# Substitutions in a minibinder against an ECF-type sigma factor sensor

The target is the sensor of ECF-type sigma factor from Bacteroidota.

Target sequence: MKKLLSILSIVFISTAIYAQSENDYLELARDVLKTEKKAAIAELMDLSETESTPFWEIYNEYQGKLYLVQNKRIAIIKDFADHFETLTDEKADQLWINAMAYAQEVLKLEKQYYKKFKKILPAGKAARFFQAENKIETMIDAQLALEIPLIETK

Starting binder sequence: MIEVLEKLLEIVNEVDDPETAFNQIAGVLNAAFAEDREYYQRELGTLRKILQEIEKEPTPDTKVIARMAIRQYLRLAKILEKRRKEAEQ

A model of the two together, with the target as the first chain:
Amino acid sequence: MKKLLSILSIVFISTAIYAQSENDYLELARDVLKTEKKAAIAELMDLSETESTPFWEIYNEYQGKLYLVQNKRIAIIKDFADHFETLTDEKADQLWINAMAYAQEVLKLEKQYYKKFKKILPAGKAARFFQAENKIETMIDAQLALEIPLIETK
Amino acid sequence: MIEVLEKLLEIVNEVDDPETAFNQIAGVLNAAFAEDREYYQRELGTLRKILQEIEKEPTPDTKVIARMAIRQYLRLAKILEKRRKEAEQ
């Protein structure tokens, strides 16, 4: 009976009673996370004055695209939750193919933006950005993984 | 719960040594969970797990990430409390 939608709020308070809907709560939580992640990245990066403006322009573009890609992970989790008790081999295959496609899209986006960041940063700073970004995203992913059950087989 | 989160934020902001800060954060959370395990597991269980993972590498950088997580929870909690108070009017 537990909805997997609560998994998407792993980093957030689970008291949704004062949100208007599950989607409203998720949207609020993602907006708060976006704001706090940006603040953390600013603190972790040692940007010069000339690097700062072009960095944040590329960063905002990257985060916007990452948000859209991450909507696909949310859709996969919801689809799994909807079919968990009636899961067929065919649905399990579809879910895993979609999960692999999602991971490939994230990697492709990261490769694209590493090239863009290197145009305005020394390679060390561009790599540091992705290390910091990945530490934060790995924290979120670990909490999601703790809440997502293994596919049941015969 | 907001009071616990404000204590955590105070610690991460005021205690310079990362290992000491993470130990004090763990102490505050341990006390809260001991007071009401069911309530705090529901409200802060995920945050506690995140902070336990981060503290395995107690550095100035991981303190920044811990502060981010604490600020997320506190900011969301305050927004939801404000909505609750407005709904009661």

All structures and binding changes are computed predictions, not laboratory measurements.

## 1. K49I

K49I is predicted to be very harmful. In the starting design, K49 on binder helix 3 only grazes target Q143 and L146. With isoleucine there, the complex cannot be modelled reliably, a larger effect than those marginal contacts explain. The starting design remains the incumbent.

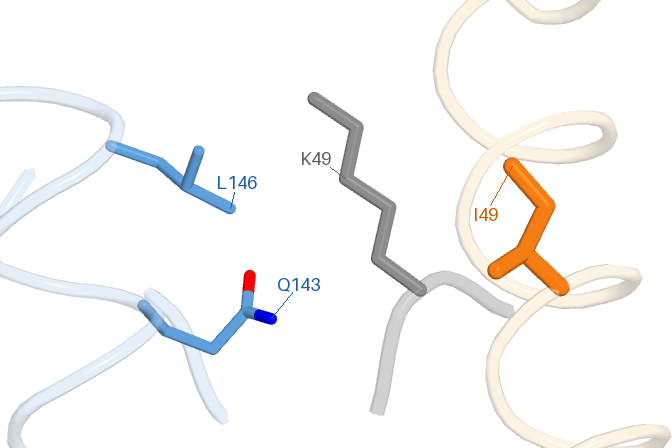
K49I is overlaid on the starting pose, with the old side chain in gray, the new in orange, and target Q143 and L146 in blue. Throughout, dashed lines are the polar contacts of just the one model drawn; only those that persist from model to model count as bonds in the text.

## 2. M1V+V64M

M1V+V64M is also predicted to be very harmful and is dropped. In the incumbent, loop residue M1 rests against target I13, and V64 on helix 4 sits against target A40, E43 and L44. The candidate has no reliable binding geometry. Methionine may be too long for the valine site, but neither substitution is tested alone.

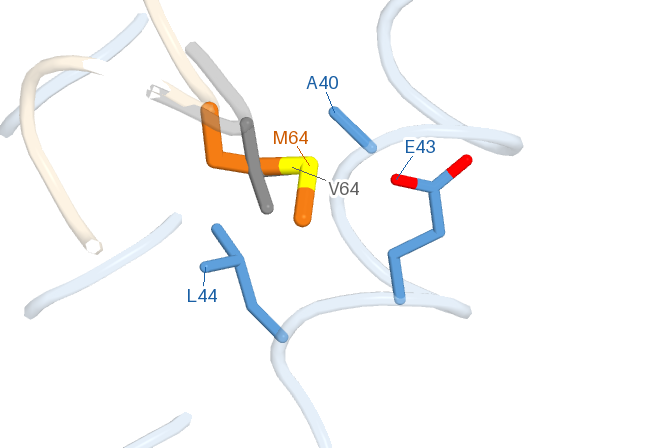
V64M is shown with target A40, E43 and L44.

## 3. I54L+Q72A

I54L+Q72A is predicted to be very helpful. On helix 3, I54 hardly reaches target M139, whereas leucine packs against it. On helix 4, Q72 contacts target V32, L33 and E36, while alanine keeps only E36. Binder hydrogen bonds to target I10 and S14 disappear. Better hydrophobic packing, removal of a polar amide from a partly nonpolar patch, or both may outweigh these losses. The candidate becomes the incumbent.

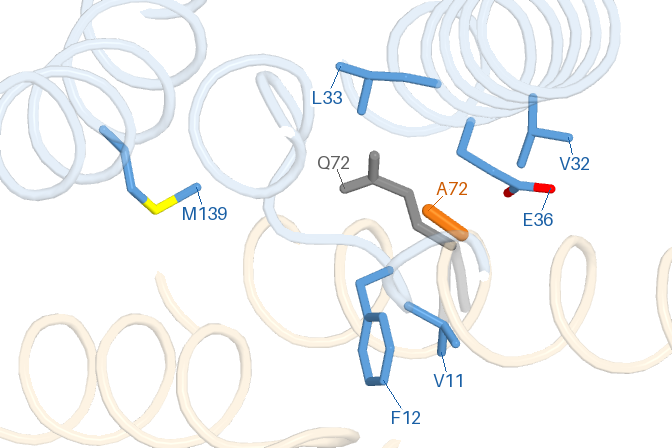
Q72A appears among target V11, F12, V32, L33, E36 and M139.

## 4. M68T+I79W

The prediction for M68T+I79W, both on helix 4, is very harmful. M68 spans target E36, K37, A40 and I136, and the shorter threonine loses K37 and I136. W79 adds target D24 and Y25 to the L28 contact of isoleucine. Lost reach at position 68 is a plausible cause, though tryptophan may contribute. Neither is kept.

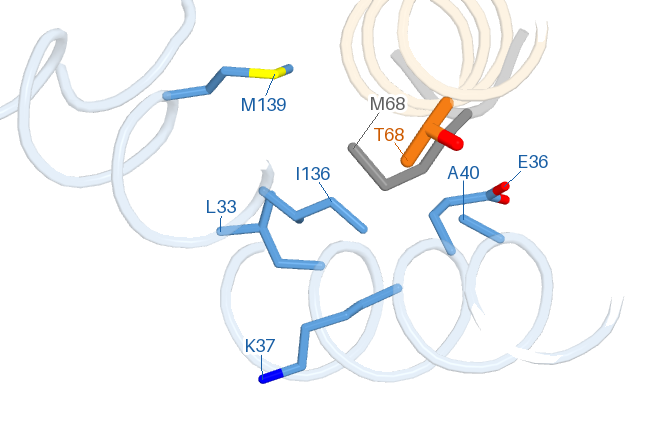
M68T is drawn beside target E36, K37, A40 and I136.

## 5. M68F+I79F

Together, M68F+I79F are predicted to be harmful, so the incumbent stands. F68 retains target E36, K37 and I136 but trades A40 for L33, while F79 touches target Y25 as well as L28. The rigid rings may fit less well than the aliphatic chains, despite finding new partners.

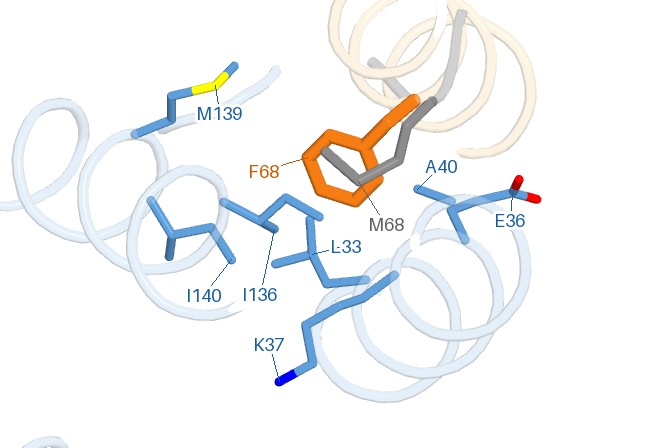
Target L33, E36, K37, A40 and I136 surround M68F.

## 6. T46L+R71Y

T46L+R71Y is predicted to be strongly harmful and is set aside. On helix 3, leucine keeps threonine's contact with target Q143 and adds L146. On helix 4, tyrosine still lies against target E36 but cannot reproduce arginine's salt bridge. The missing charge pair is a likely cost, although it is not isolated.

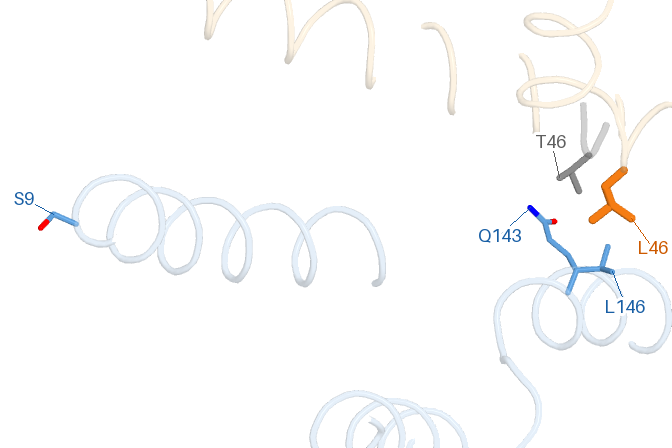
T46L is shown near target S9, Q143 and L146.

## 7. L80I

L80I is predicted to be harmless, with essentially no change. L80 on helix 4 contacts target Y25 and L28, and isoleucine keeps only Y25. Binder R75 also parts from target V32. These contacts appear dispensable here, but with nothing gained the incumbent retains leucine.

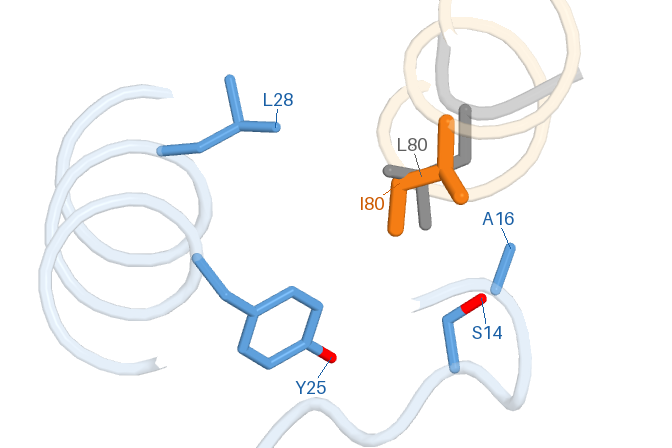
L80I appears with target S14, A16, Y25 and L28.

## 8. R71K+I79Y

The candidate R71K+I79Y is predicted to be harmful. Lysine preserves the salt bridge to target E36, and tyrosine preserves packing on target L28. Elsewhere, binder A72 loses target E36 and binder L76 loses target Y25, while contacts form along the target's F12–S14 loop. This mixed picture gives no clear explanation, and the incumbent is unchanged.

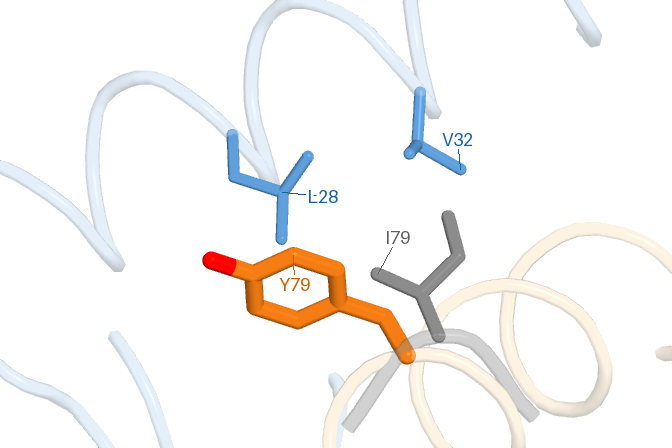
I79Y is drawn with target L28 and V32.

## 9. T46Y+V64F

A very harmful effect is predicted for T46Y+V64F, which is discarded. Y46 hydrogen-bonds to target E147 instead of packing on Q143. F64 has the same partners as valine, but nearby binder D61 loses target L44 and moves its salt bridge from target R128 to K135. Binder M68 also loses target K37. The bulkier side chains may displace their neighbours.

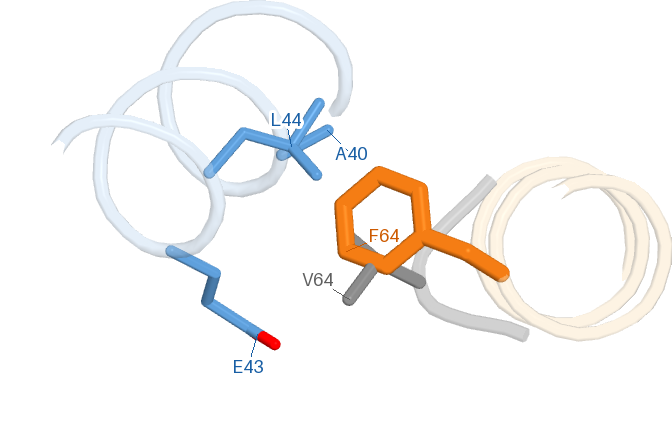
Target A40, E43 and L44 are shown around V64F.

## 10. E43L+V64L

E43L+V64L is likewise predicted to be very harmful and is not retained. Binder position 43, on helix 3, only skims the target loop around F12 with either side chain. L64 meets target A40, E43 and L44, just as valine does. The contacts do not explain the loss, although a tight size limit at position 64 would fit all the replacements tried there.

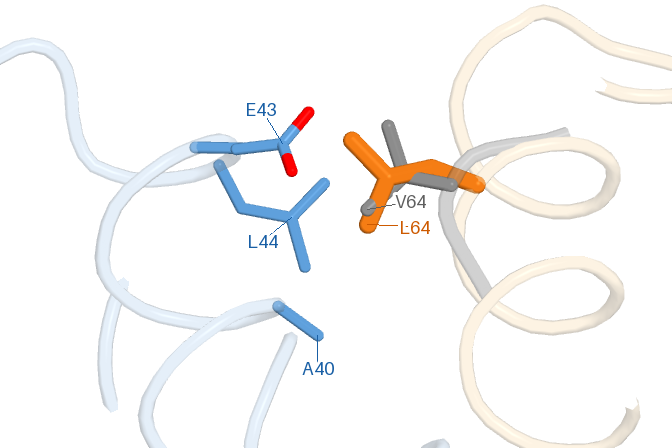
V64L appears beside target A40, E43 and L44.

## 11. T46V+A72N

T46V+A72N is predicted to be harmful, leaving the incumbent in place. V46 still touches target Q143 but lacks threonine's hydroxyl. N72 keeps target E36, packs on L33 and hydrogen-bonds to its backbone. That bond may not repay the cost of burying an amide, though the lost hydroxyl could also matter.

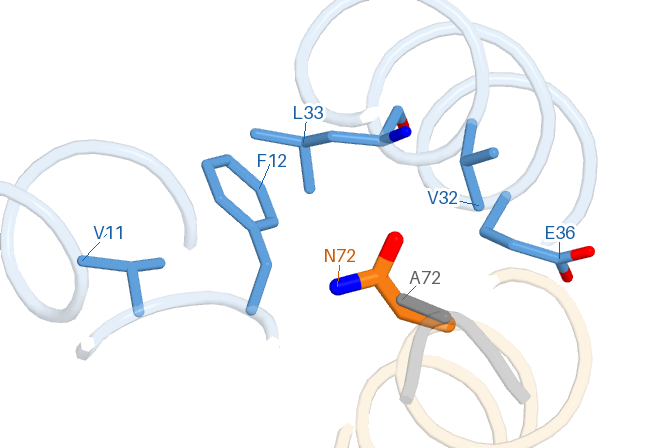
A72N is shown with target V11, F12, V32, L33 and E36.

## 12. R42F+L76W

For R42F+L76W, the predicted effect is harmful. On helix 3, F42 reaches target S14, where arginine has no stable contact. On helix 4, W76 adds target F12 and A29 to leucine's Y25 and L28. However, binder R75 and I79 lose their packing on target V32 and L28, respectively, suggesting that the indole crowds them. The pair is dropped.

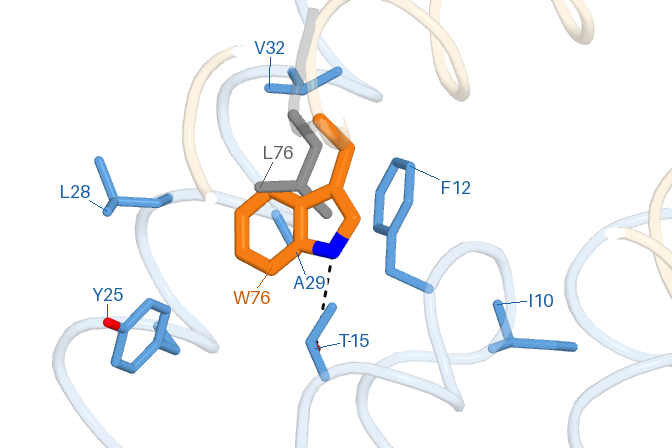
L76W is drawn among target F12, Y25, L28, A29 and V32.

## 13. M68Y

M68Y alone is predicted to be very harmful. Tyrosine keeps target E36 and A40 but loses K37 and I136, as threonine does. Flexible, nonpolar methionine appears to fit between these target helices in a way that a rigid ring with a polar tip cannot. The incumbent keeps M68.

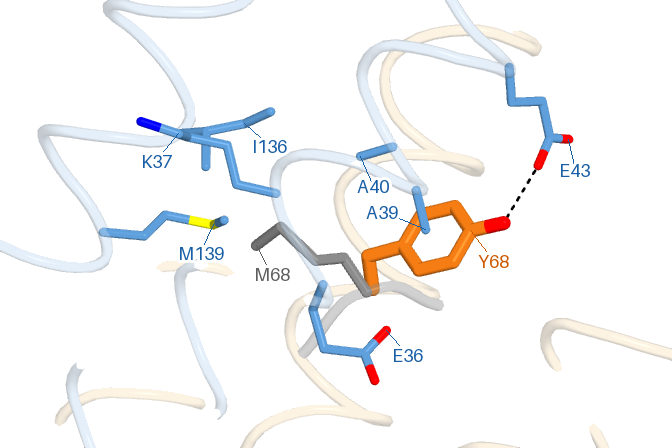
M68Y appears with target E36, K37, A40 and I136.

## 14. T62N

T62N is predicted to be helpful. T62 on helix 4 has no consistent target partner, whereas asparagine hydrogen-bonds to target K135, probably because its amide reaches farther than the hydroxyl. Binder E43, I50 and Y73 also gain packing on target S14, I10 and V11, respectively. N62 joins L54 and A72 in the new incumbent.

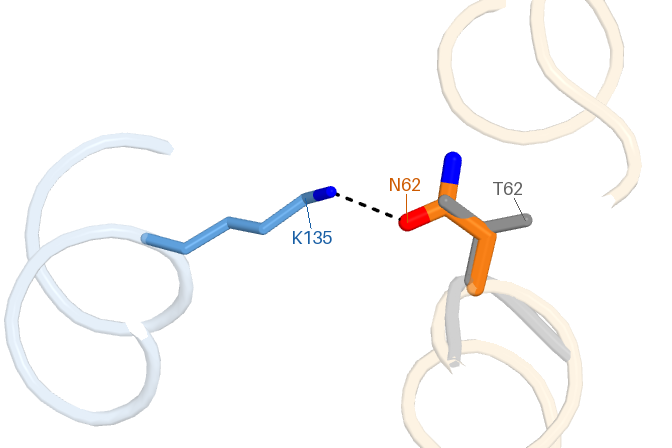
T62N is shown beside target K135.

## 15. R67N+R83W

R67N+R83W, both on helix 4, is predicted to be harmful and is not carried forward. The arginines form salt bridges with target E43 and D24, respectively. N67 makes no lasting contact, and W83 packs against target A19, D24 and L28. The aromatic surface apparently fails to compensate for the lost charge pairs.

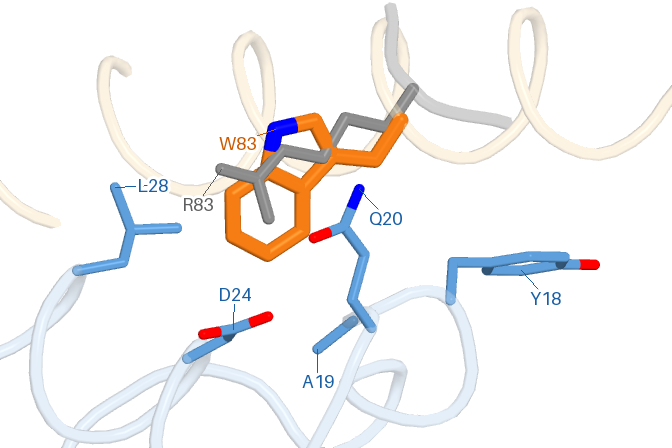
Target Y18, A19, Q20, D24 and L28 are drawn around R83W.

## 16. L80F

The prediction for L80F is neutral. In this incumbent, L80 touches target I13, T15 and Y25, and phenylalanine extends the patch to A16, Y18, A19 and L28. Binder R42, R75 and I79 each lose packing, which may offset the gain. Leucine stays.

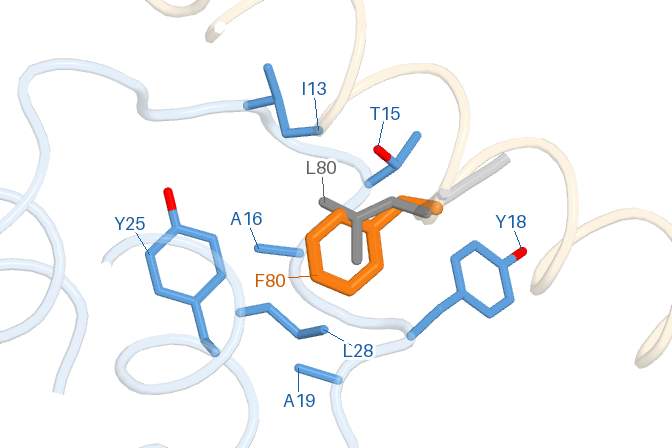
L80F appears among target I13, T15, A16, Y18, A19, Y25 and L28.

## 17. K49R+A69F

K49R+A69F is predicted to be helpful and becomes the incumbent. Where lysine only brushes target Q143, arginine hydrogen-bonds to it and lies against target L146. On helix 4, A69 has no stable contact, while phenylalanine reaches the nonpolar target residues M139 and I140. Some packing by binder I50, I65 and L76 is lost. Either substitution, or both, could supply the benefit.

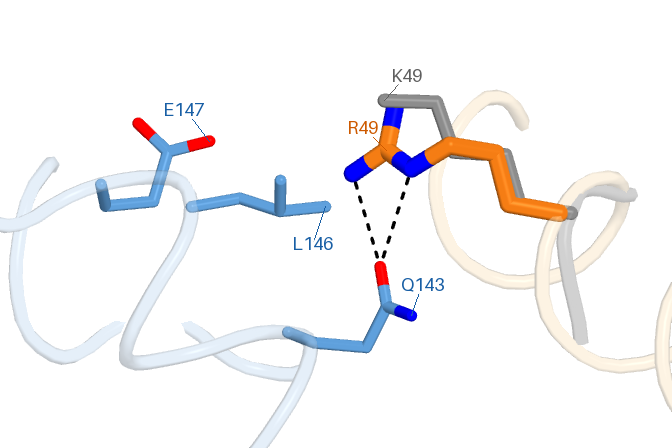
K49R is shown with target Q143, L146 and E147.

## Best design and what the predictions favor

The best design carries K49R+I54L+T62N+A69F+Q72A. Together these substitutions are predicted to be very helpful relative to the start, and the interface is modelled with confidence.

Final binder sequence: MIEVLEKLLEIVNEVDDPETAFNQIAGVLNAAFAEDREYYQRELGTLRRILQELEKEPTPDNKVIARMFIRAYLRLAKILEKRRKEAEQ

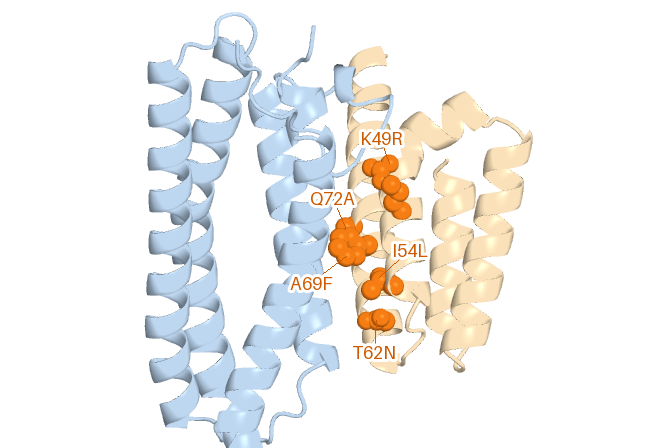
The final complex shows the target in pale blue and the binder in pale orange, with side chains that differ from the start as orange spheres.

The predictions favor a closely fitted nonpolar face along binder helix 4. Methionine at 68, bridging target K37, A40 and I136, has the clearest support. Compact valine at 64, small alanine at 72 and aliphatic residues at 76 and 79 are also preferred, as are L54 and F69 against target M139, although this evidence comes from paired substitutions. Position 80 tolerates leucine, isoleucine or phenylalanine.

Around that face, the favored design matches the target's polar groups. Binder R67 pairs with target E43, binder R71 and R75 with target E36, binder R83 with target D24, and binder D61 with target R128. Asparagine at 62 suits target K135, while threonine at 46 and a long basic residue at 49 suit the surface around target Q143.

The predictions argue against isoleucine at 49 and tyrosine at 68. Less directly, they disfavor enlarging 64, placing an amide at 72, introducing aromatics at 76 or 79, and replacing the salt-bridging arginines. Added bulk appears most promising where it fills unused space, and least promising where a side chain already fits.